The target is translation initiation factor 2 from Bacillales, or possibly one domain of it. Its site is mostly helical, with a stretch of small and nonpolar side chains bordered by charged and polar ones.

Target sequence: MSNSNNQQFGQNTDSPEVFAAKLALFGTALATLGDAISTIAAGIVLQELEKANQEKANQQDTEDQRSEEMEKMQKQIDQLSKQIKKMEKRNGEWEDA

The starting design is a 75-residue minibinder with two helices joined by a loop: SEEKRKKLEKALKTLKSNRSHLNKAMEIDQNFIDTADEDDEELKEEAKQFIKNKKSLIKLIDKYISEIEKELKEQ

Computed backbone of the complex, before any changes:
């Protein structure tokens, strides 16, 4: 058996099933990014409803709390984006090799 | 208003779908952790982080679902 036929992403010892599992792992990162973005969209809907209610009630305390939640989510999206770029560079390196 | 209700119901559907999807995706992450070789230790650590990120997102999703359901109930 050759020890160096496949130097990509652990491919030398990977079965097709192991390779597929690594792709699935990468896929879960992309899916989470999509879910986080659509979750922020739901948060925007809630923020707009609170804004409309404030025009009638003249209050603003809940707006600050929701802004903090969205900022926290934005940080998680930034982290996930960095992880995805790291995985893309890893995939790009195996294409070049 | 009816337009407001429709927007909330659409957001609720999306959030529930996202939650279900994230739970299934964590099963994939965990299976990778459970079955990966020693050569893939860096990817195992990344998969553990993916699970933590998904759990954190699910907590926010559950909070928003609760808030939307409360709003719809008060109508």
């Amino acid at each position: 058996m050759s020890n160096s036929n496949n130097q990509q992403f652990g491919q030398n010892t990977d079965s097709p099933e192991v390779f597929a599992a690594k792709l699935a792992l990468f896929g879960t990162a992309l899916a989470t990014l999509g879910d986080a973005i659509s979750t922020i969209a739901a948060g925007i809907v809630l923020q707009e409803l609170e804004k409309a209610n404030q025009e009638k009630a003249n209050q603003q305390d809940t707006e600050d709390q929701r802004s903090e939640e969205m900022e926290k989510m934005q940080k998680q999206i930034d982290q996930l984006s960095k992880q995805i770029k790291k995985m893309e560079k890893r995939n790009g390196e195996w294409e070049d090799a | 208003s009816e337009e407001k209700r429709k927007k909330l119901e659409k957001a609720l559907k999306t959030l529930k779908s996202n939650r279900s999807h994230l739970n299934k995706a964590m099963e994939i992450d965990q299976n990778f952790i459970d079955t990966a070789d020693e050569d893939d230790e860096e990817l195992k650590e990344e998969a553990k982080q993916f699970i933590k990120n998904k759990k954190s997102l699910i907590k926010l999703i559950d909070k928003y679902i609760s808030e939307i359901e409360k709003e719809l109930k008060e109508q």

Every structure and every change in binding here is a computed prediction, with nothing measured in the lab. Each round mutates the baseline, the best binder so far. Mutated residues are always the binder's, and the partners they touch are the target's.

What happens when p.Leu15Asn, p.Asp39Leu, p.Ala47Glu and p.Ile61Val come together? Leu15 rests against target Thr39 and Ala42, Ala47 against Leu25 and Ile61 against Thr39, while Asp39 in the loop has no regular partner. The variant is predicted to bind worse. Glu47 and Val61 keep their partners, but Asn15 and Leu39 only graze the target. Losing nonpolar cover at position 15 may contribute.

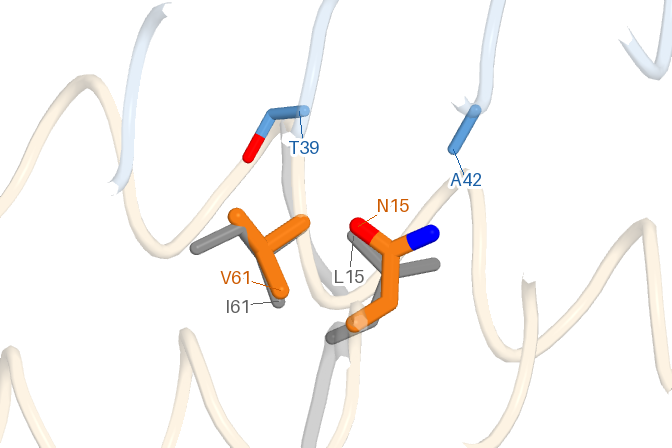
The mutations p.Leu15Asn and p.Ile61Val near target Thr39 and Ala42, with old side chains gray, new ones orange and target residues blue. The close-ups each come from a single predicted structure, whose polar contacts are dashed; a bond that most other predictions lack is treated as absent in the text.

How about p.Ala25Ser, p.Glu46Asp, p.Lys54Ile and p.Leu57Ile? Ala25 touches target Thr28, Glu46 forms salt bridges with Lys86 and Arg90, Lys54 hydrogen-bonds to Thr28 and Thr32, and Leu57 meets Asp35, Ala36, Thr39 and Met73. This set scores above the baseline and replaces it. Ser25 stays on Thr28, Asp46 keeps Arg90, Ile54 lies against Thr32, and Ile57 against Ala36 and Met73. Isoleucine may suit this uncharged patch better than lysine, though no single mutation can take the credit.

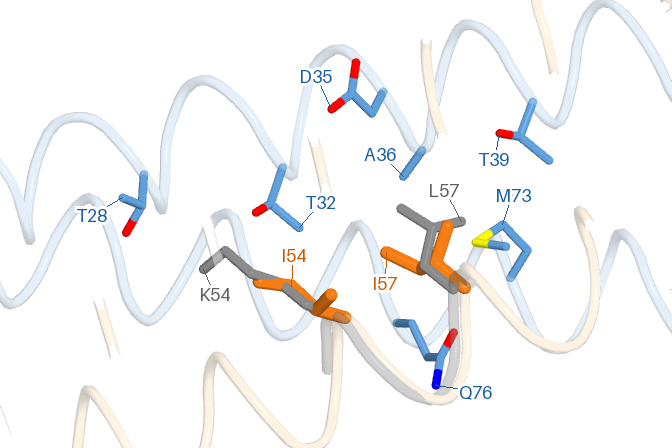
The mutations p.Leu57Ile and p.Lys54Ile with target Thr28, Thr32, Ala36 and Met73.

What does p.Glu67His do to the second helix, where Glu67 forms a salt bridge with target Arg66? Predicted binding is about the same, so the baseline stays. His67 hydrogen-bonds to Arg66, suggesting that a neutral polar partner can stand in for the acid.

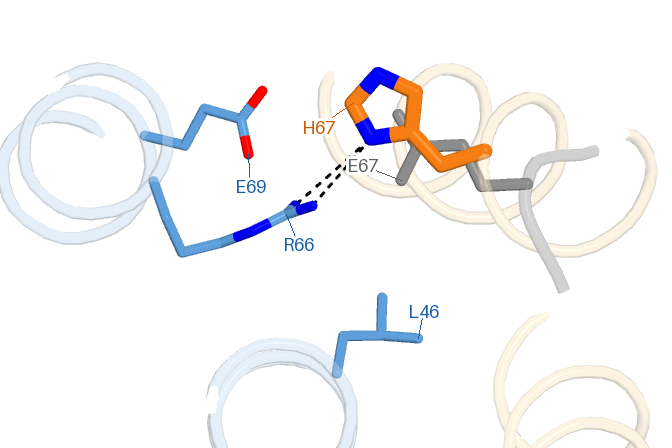
The mutation p.Glu67His with target Leu46, Arg66 and Glu69.

And p.Leu8Tyr, where the first helix leans on target Leu49? It is predicted to be tolerated but is not kept. Tyr8 reaches Leu46 as well as Leu49, so there seems to be room for a ring, with no evident reward.

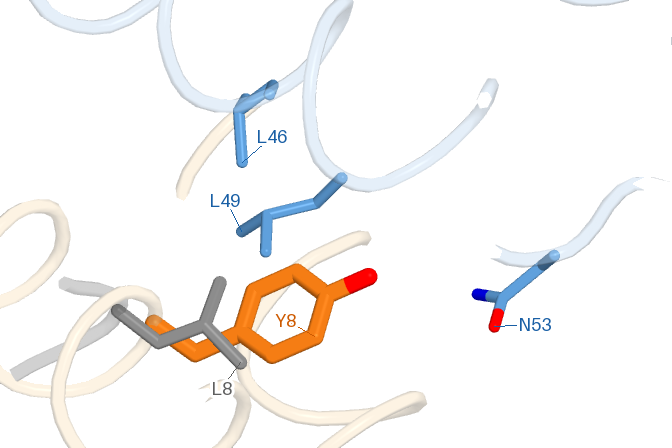
The mutation p.Leu8Tyr with target Leu46, Leu49 and Asn53.

What follows from p.Asp29Glu? Asp29 touches target Leu25 and hydrogen-bonds to Thr28. The variant is predicted to bind far worse. Glu29 still touches Thr28 but loses the hydrogen bond, and binder Ser25 and Ile28 lose their contact with that threonine. The charge is unchanged, so the extra methylene probably disrupts a close fit.

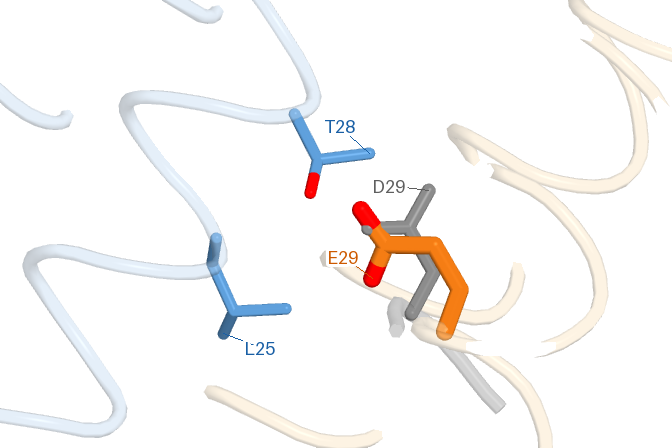
The mutation p.Asp29Glu with target Leu25 and Thr28.

Now consider p.Ile28Trp with p.Tyr64Gln: what do they do? Ile28 covers target Ala24 and Thr28, and Tyr64 spans Thr39, Gly43, Leu46 and Arg66. The pair scores far below the baseline. The binder cannot be placed reliably, so there are no new contacts to read. Crowding by tryptophan and loss of the tyrosine ring are both plausible causes.

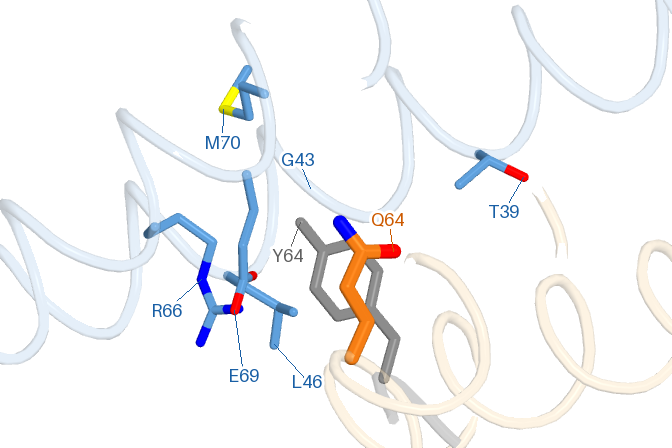
The mutation p.Tyr64Gln with target Thr39, Gly43, Leu46 and Arg66.

What about p.Leu43Asp, early in the second helix, where leucine lies against target Lys22 and Leu25? It is predicted to boost binding and joins the baseline. Asp43 forms salt bridges with Lys22 and Arg90 and a hydrogen bond to Asn91. With basic side chains on either hand, this spot apparently suits a carboxylate better than a hydrocarbon.

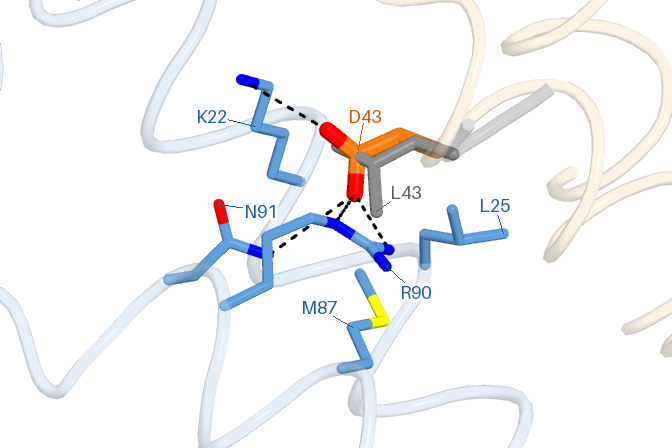
The mutation p.Leu43Asp with target Lys22, Leu25, Arg90 and Asn91.

How do p.Leu15Met, p.Asn18Phe, p.Asp29Glu and p.Glu67Pro fare together? Leu15 touches target Thr39 and Ala42, Asn18 hydrogen-bonds to Ser38 and Thr39, Asp29 does so to Thr28, and Glu67 pairs with Arg66. They are predicted to be severely damaging, and no trustworthy arrangement emerges. Glu29 was costly alone and may suffice, although phenylalanine cannot make asparagine's side-chain hydrogen bonds and proline tends to break helices.

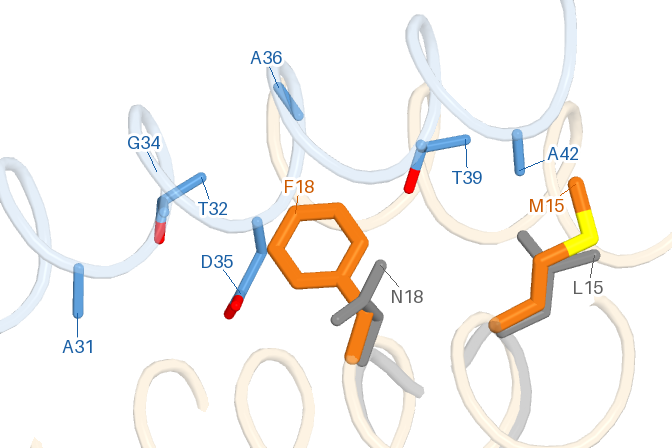
The mutations p.Asn18Phe and p.Leu15Met, laid onto the baseline's pose, with target Asp35, Thr39 and Ala42.

What comes of p.Glu71Arg, at a position with no lasting target contact? It scores level with the baseline and is set aside. Arg71 gains a salt bridge to target Glu50, but such a pair at the rim probably adds little, since water competes for both charges.

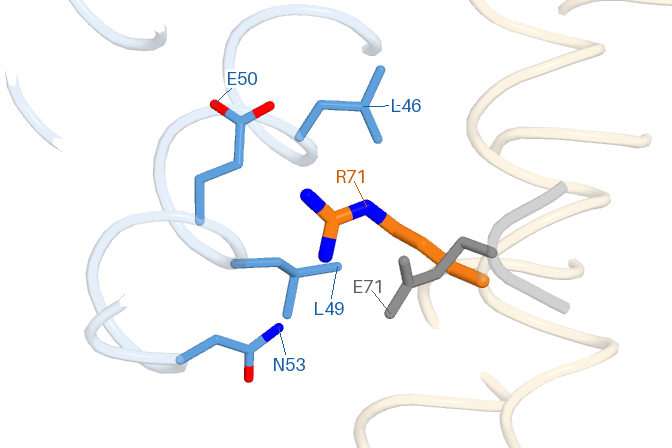
The mutation p.Glu71Arg with target Leu46, Leu49, Glu50 and Asn53.

What if p.His21Gln accompanies p.Tyr64Phe? His21 touches target Ala31 and hydrogen-bonds to Asp35. Tyr64 covers Thr39, Gly43, Leu46 and Arg66 and hydrogen-bonds to Glu69. Predicted binding is far worse, and the binder's position becomes uncertain. Each mutation alters a group that bonds to a target acid, so either could be responsible.

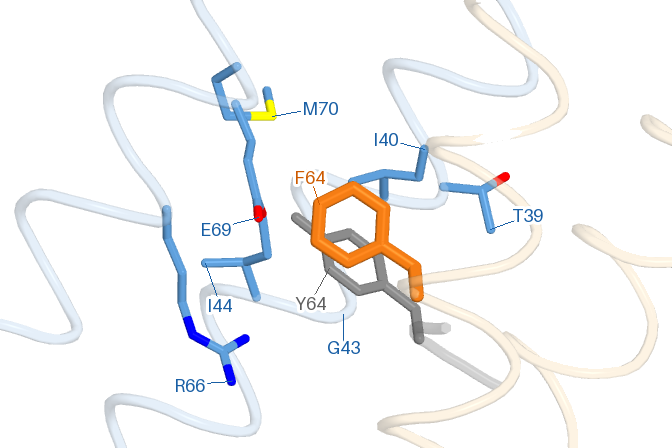
The mutation p.Tyr64Phe with target Thr39, Gly43, Arg66 and Glu69.

And if p.His21Gln comes with p.Asp46Glu, p.Ser56Lys and p.Leu60Val? His21 bonds to target Asp35, Asp46 to Arg90 and Ser56 to Gln76, while Leu60 touches Glu69 and Met73. This variant scores far below the baseline, with no dependable model of the complex. Suspicion falls on Gln21, which it shares with the previous round.

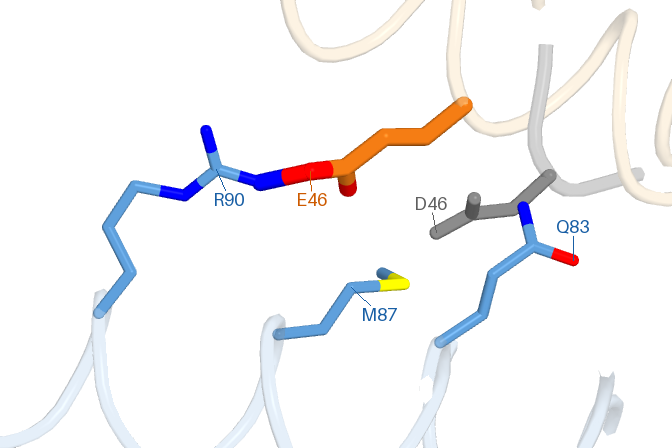
The mutation p.Asp46Glu with target Gln83, Met87 and Arg90.

What is the effect of p.Gln49Leu, where glutamine rests against target Gln83? Predicted binding hardly moves, and the baseline stands. Leu49 touches the same residue, while Gln83 trades its hydrogen bond with binder Asn53 for one with Asp46. The amide at position 49 seems dispensable.

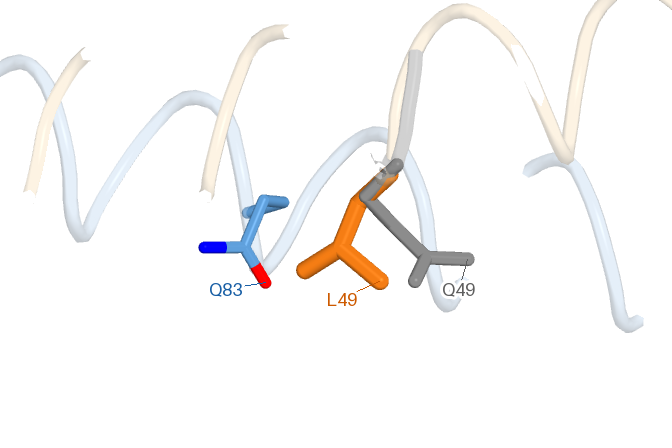
The mutation p.Gln49Leu with target Gln83.

What does p.His21Gln do alone, replacing the ring that touches target Ala31 and bonds to Asp35? It is predicted to diminish binding sharply, leaving no reliable placement. This mutation is therefore enough to account for both earlier losses that included it. Glutamine can donate hydrogen bonds too, so histidine's shape and rigidity probably matter.

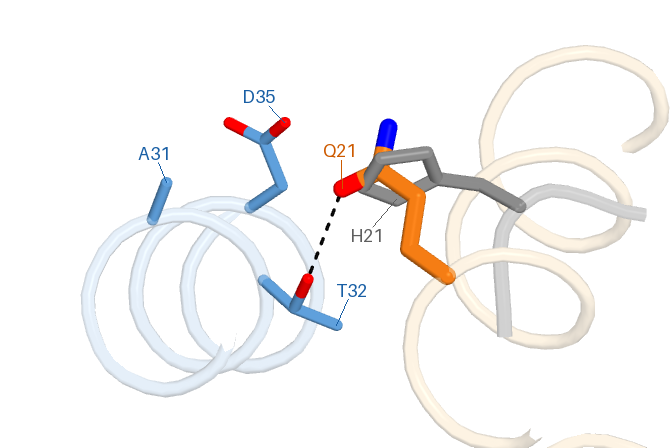
The mutation p.His21Gln with target Ala31, Thr32 and Asp35.

How does the binder respond to p.Asp40Asn and p.Asn53Gln? In the loop, Asp40 pairs with target Lys22 but sits near the like charge of Asp14, and Asn53 hydrogen-bonds to Gln83. The pair is predicted to be tolerated, without displacing the baseline. Asn40 hydrogen-bonds to Lys22 and Gln53 touches Leu80. Losing an attraction along with a repulsion may roughly balance out.

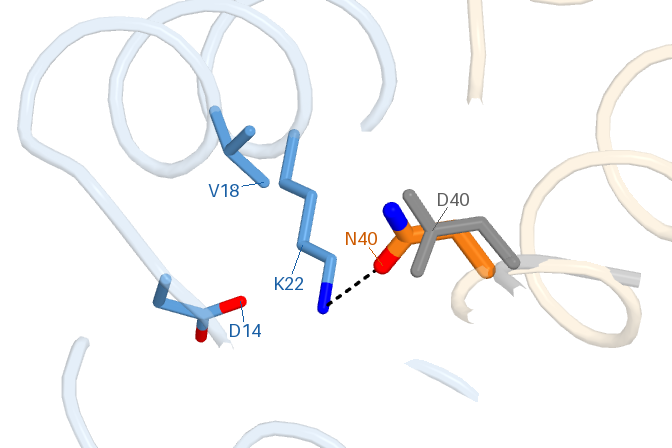
The mutation p.Asp40Asn with target Asp14, Val18 and Lys22.

What of p.Phe50Thr with p.Asn53Ser? Phe50 contacts target Leu25, Ala29, Leu80, Gln83 and Met87, and Asn53 bonds to Gln83. The pair is predicted to be advantageous and enters the baseline. Thr50 now hydrogen-bonds to Gln83, while Ser53 bonds to Gln76 and touches Leu80. Binder Asp46 gains contacts with Gln83 and Met87. Smaller side chains may let the helix settle closer, though their contributions cannot be separated.

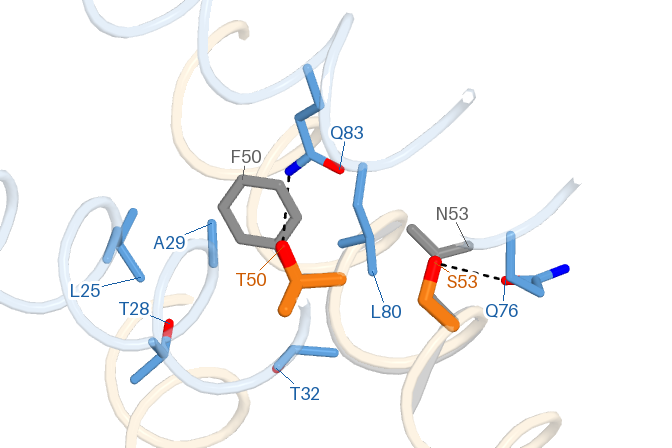
The mutations p.Phe50Thr and p.Asn53Ser with target Leu25, Gln76, Leu80 and Gln83.

Where do p.Asp46Glu, p.Lys63Tyr, p.Glu67Asp and p.Ile68Phe lead? Asp46 forms salt bridges with target Lys86 and Arg90, Lys63 with Glu69 and Glu67 with Arg66, and Ile68 touches Leu46. The result scores below the baseline. Asp67 keeps Arg66 and Phe68 extends to Glu50 and Arg66, but Glu46 loses Arg90, Tyr63 merely touches Glu69, and binder Tyr64 loses its bond to Glu69. Those polar losses may outweigh the added surface.

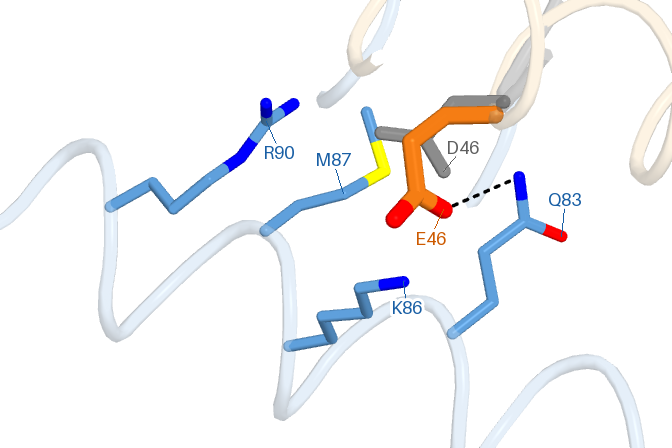
The mutation p.Asp46Glu with target Gln83, Lys86, Met87 and Arg90.

How about p.Lys4Tyr, p.Gln49Pro, p.Ser56Thr and p.Leu60Ala? Lys4 touches target Leu49, Gln49 brushes Gln83, Ser56 meets Gln76, and Leu60 covers Glu69 and Met73. Together they are predicted to diminish binding. Tyr4 adds Asn53, and Pro49 and Thr56 keep their neighbours, but Ala60 reaches only Met73 and binder Tyr64 loses its hydrogen bond. Thinner packing or a proline within the helix could explain the decline.

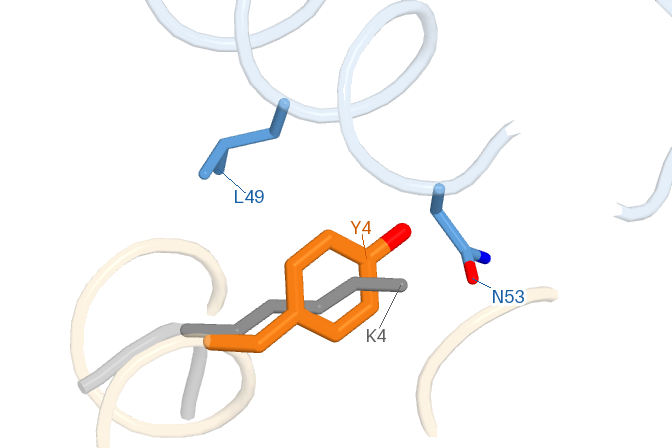
The mutation p.Lys4Tyr with target Leu49 and Asn53.

What happens with p.Lys4Glu, p.Asn18Trp, p.Leu22Thr and p.Asp46Trp? Lys4 touches target Leu49, Asn18 bonds to Ser38 and Thr39, Leu22 lies against Thr32 and Asp35, and Asp46 pairs with Lys86 and Arg90. The variant is predicted to bind far worse. Glu4 bonds to Asn53 and Thr22 to Asp35, but Trp18 only touches Ser38, and Trp46 spreads over Leu25, Gln83, Lys86 and Met87 without salt bridges. Bulk seems a poor substitute for these polar pairings.

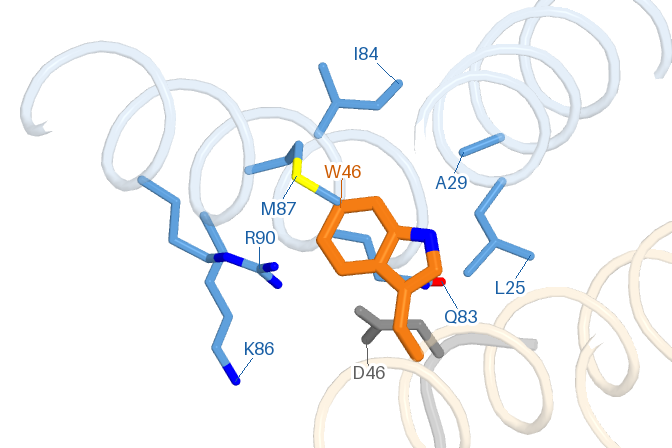
The mutation p.Asp46Trp with target Leu25, Gln83, Lys86, Met87 and Arg90.

How do p.His21Gln and p.Tyr64Phe fare on the present baseline, where His21 bonds to target Asp35 and Tyr64 to Glu69? They score far below it. The binder shifts, Gln21 has no consistent partner, and Phe64 lands on Ile40 and Met73. Since Gln21 alone was damaging, the value of the tyrosine hydroxyl remains unsettled.

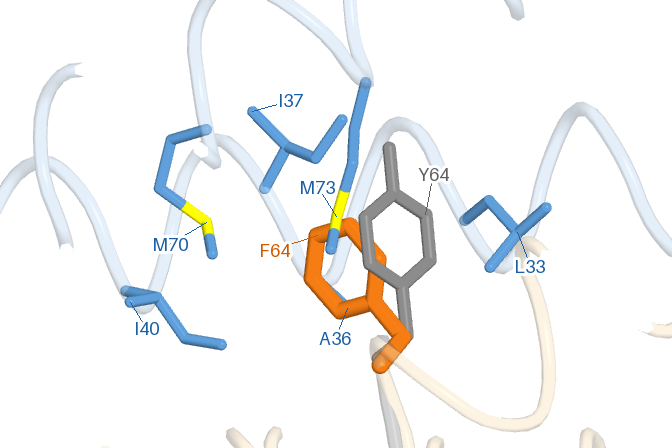
The mutation p.Tyr64Phe, with the baseline binder laid onto the variant's pose, near target Ile40, Met70 and Met73.

The best design overall carries p.Ala25Ser, p.Leu43Asp, p.Glu46Asp, p.Phe50Thr, p.Asn53Ser, p.Lys54Ile and p.Leu57Ile. It is predicted to bind far better than the start, with a confidently modelled interface.

Its sequence is: SEEKRKKLEKALKTLKSNRSHLNKSMEIDQNFIDTADEDDEEDKEDAKQTIKSIKSIIKLIDKYISEIEKELKEQ

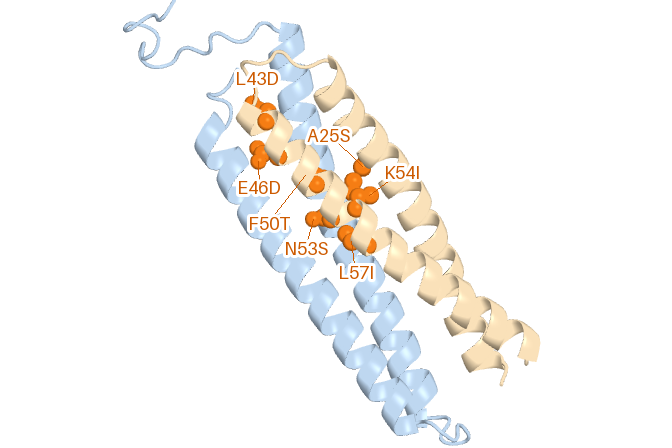
The whole final complex, with the target pale blue, the binder pale orange and side chains that differ from the start as orange spheres.

So what does this target want? The predictions most clearly favor histidine at binder position 21 against target Asp35, a short aspartate at 29 against Thr28, and an aspartate at 43 between Lys22 and Arg90. With evidence only from combined mutations, they also favor Asp46 facing target Lys86 and Arg90, small hydroxyl side chains at 50 and 53 facing Gln83 and Gln76, and isoleucines at 54 and 57 over Thr32, Ala36 and Met73. Binder Leu15, Asn18, Leu60 and Tyr64 look worth keeping, though none is tested alone, while positions 8, 49, 67 and 71 show some freedom. The predictions argue against glutamine at 21 and glutamate at 29, and less directly against helical prolines and bulky rings in place of polar partners.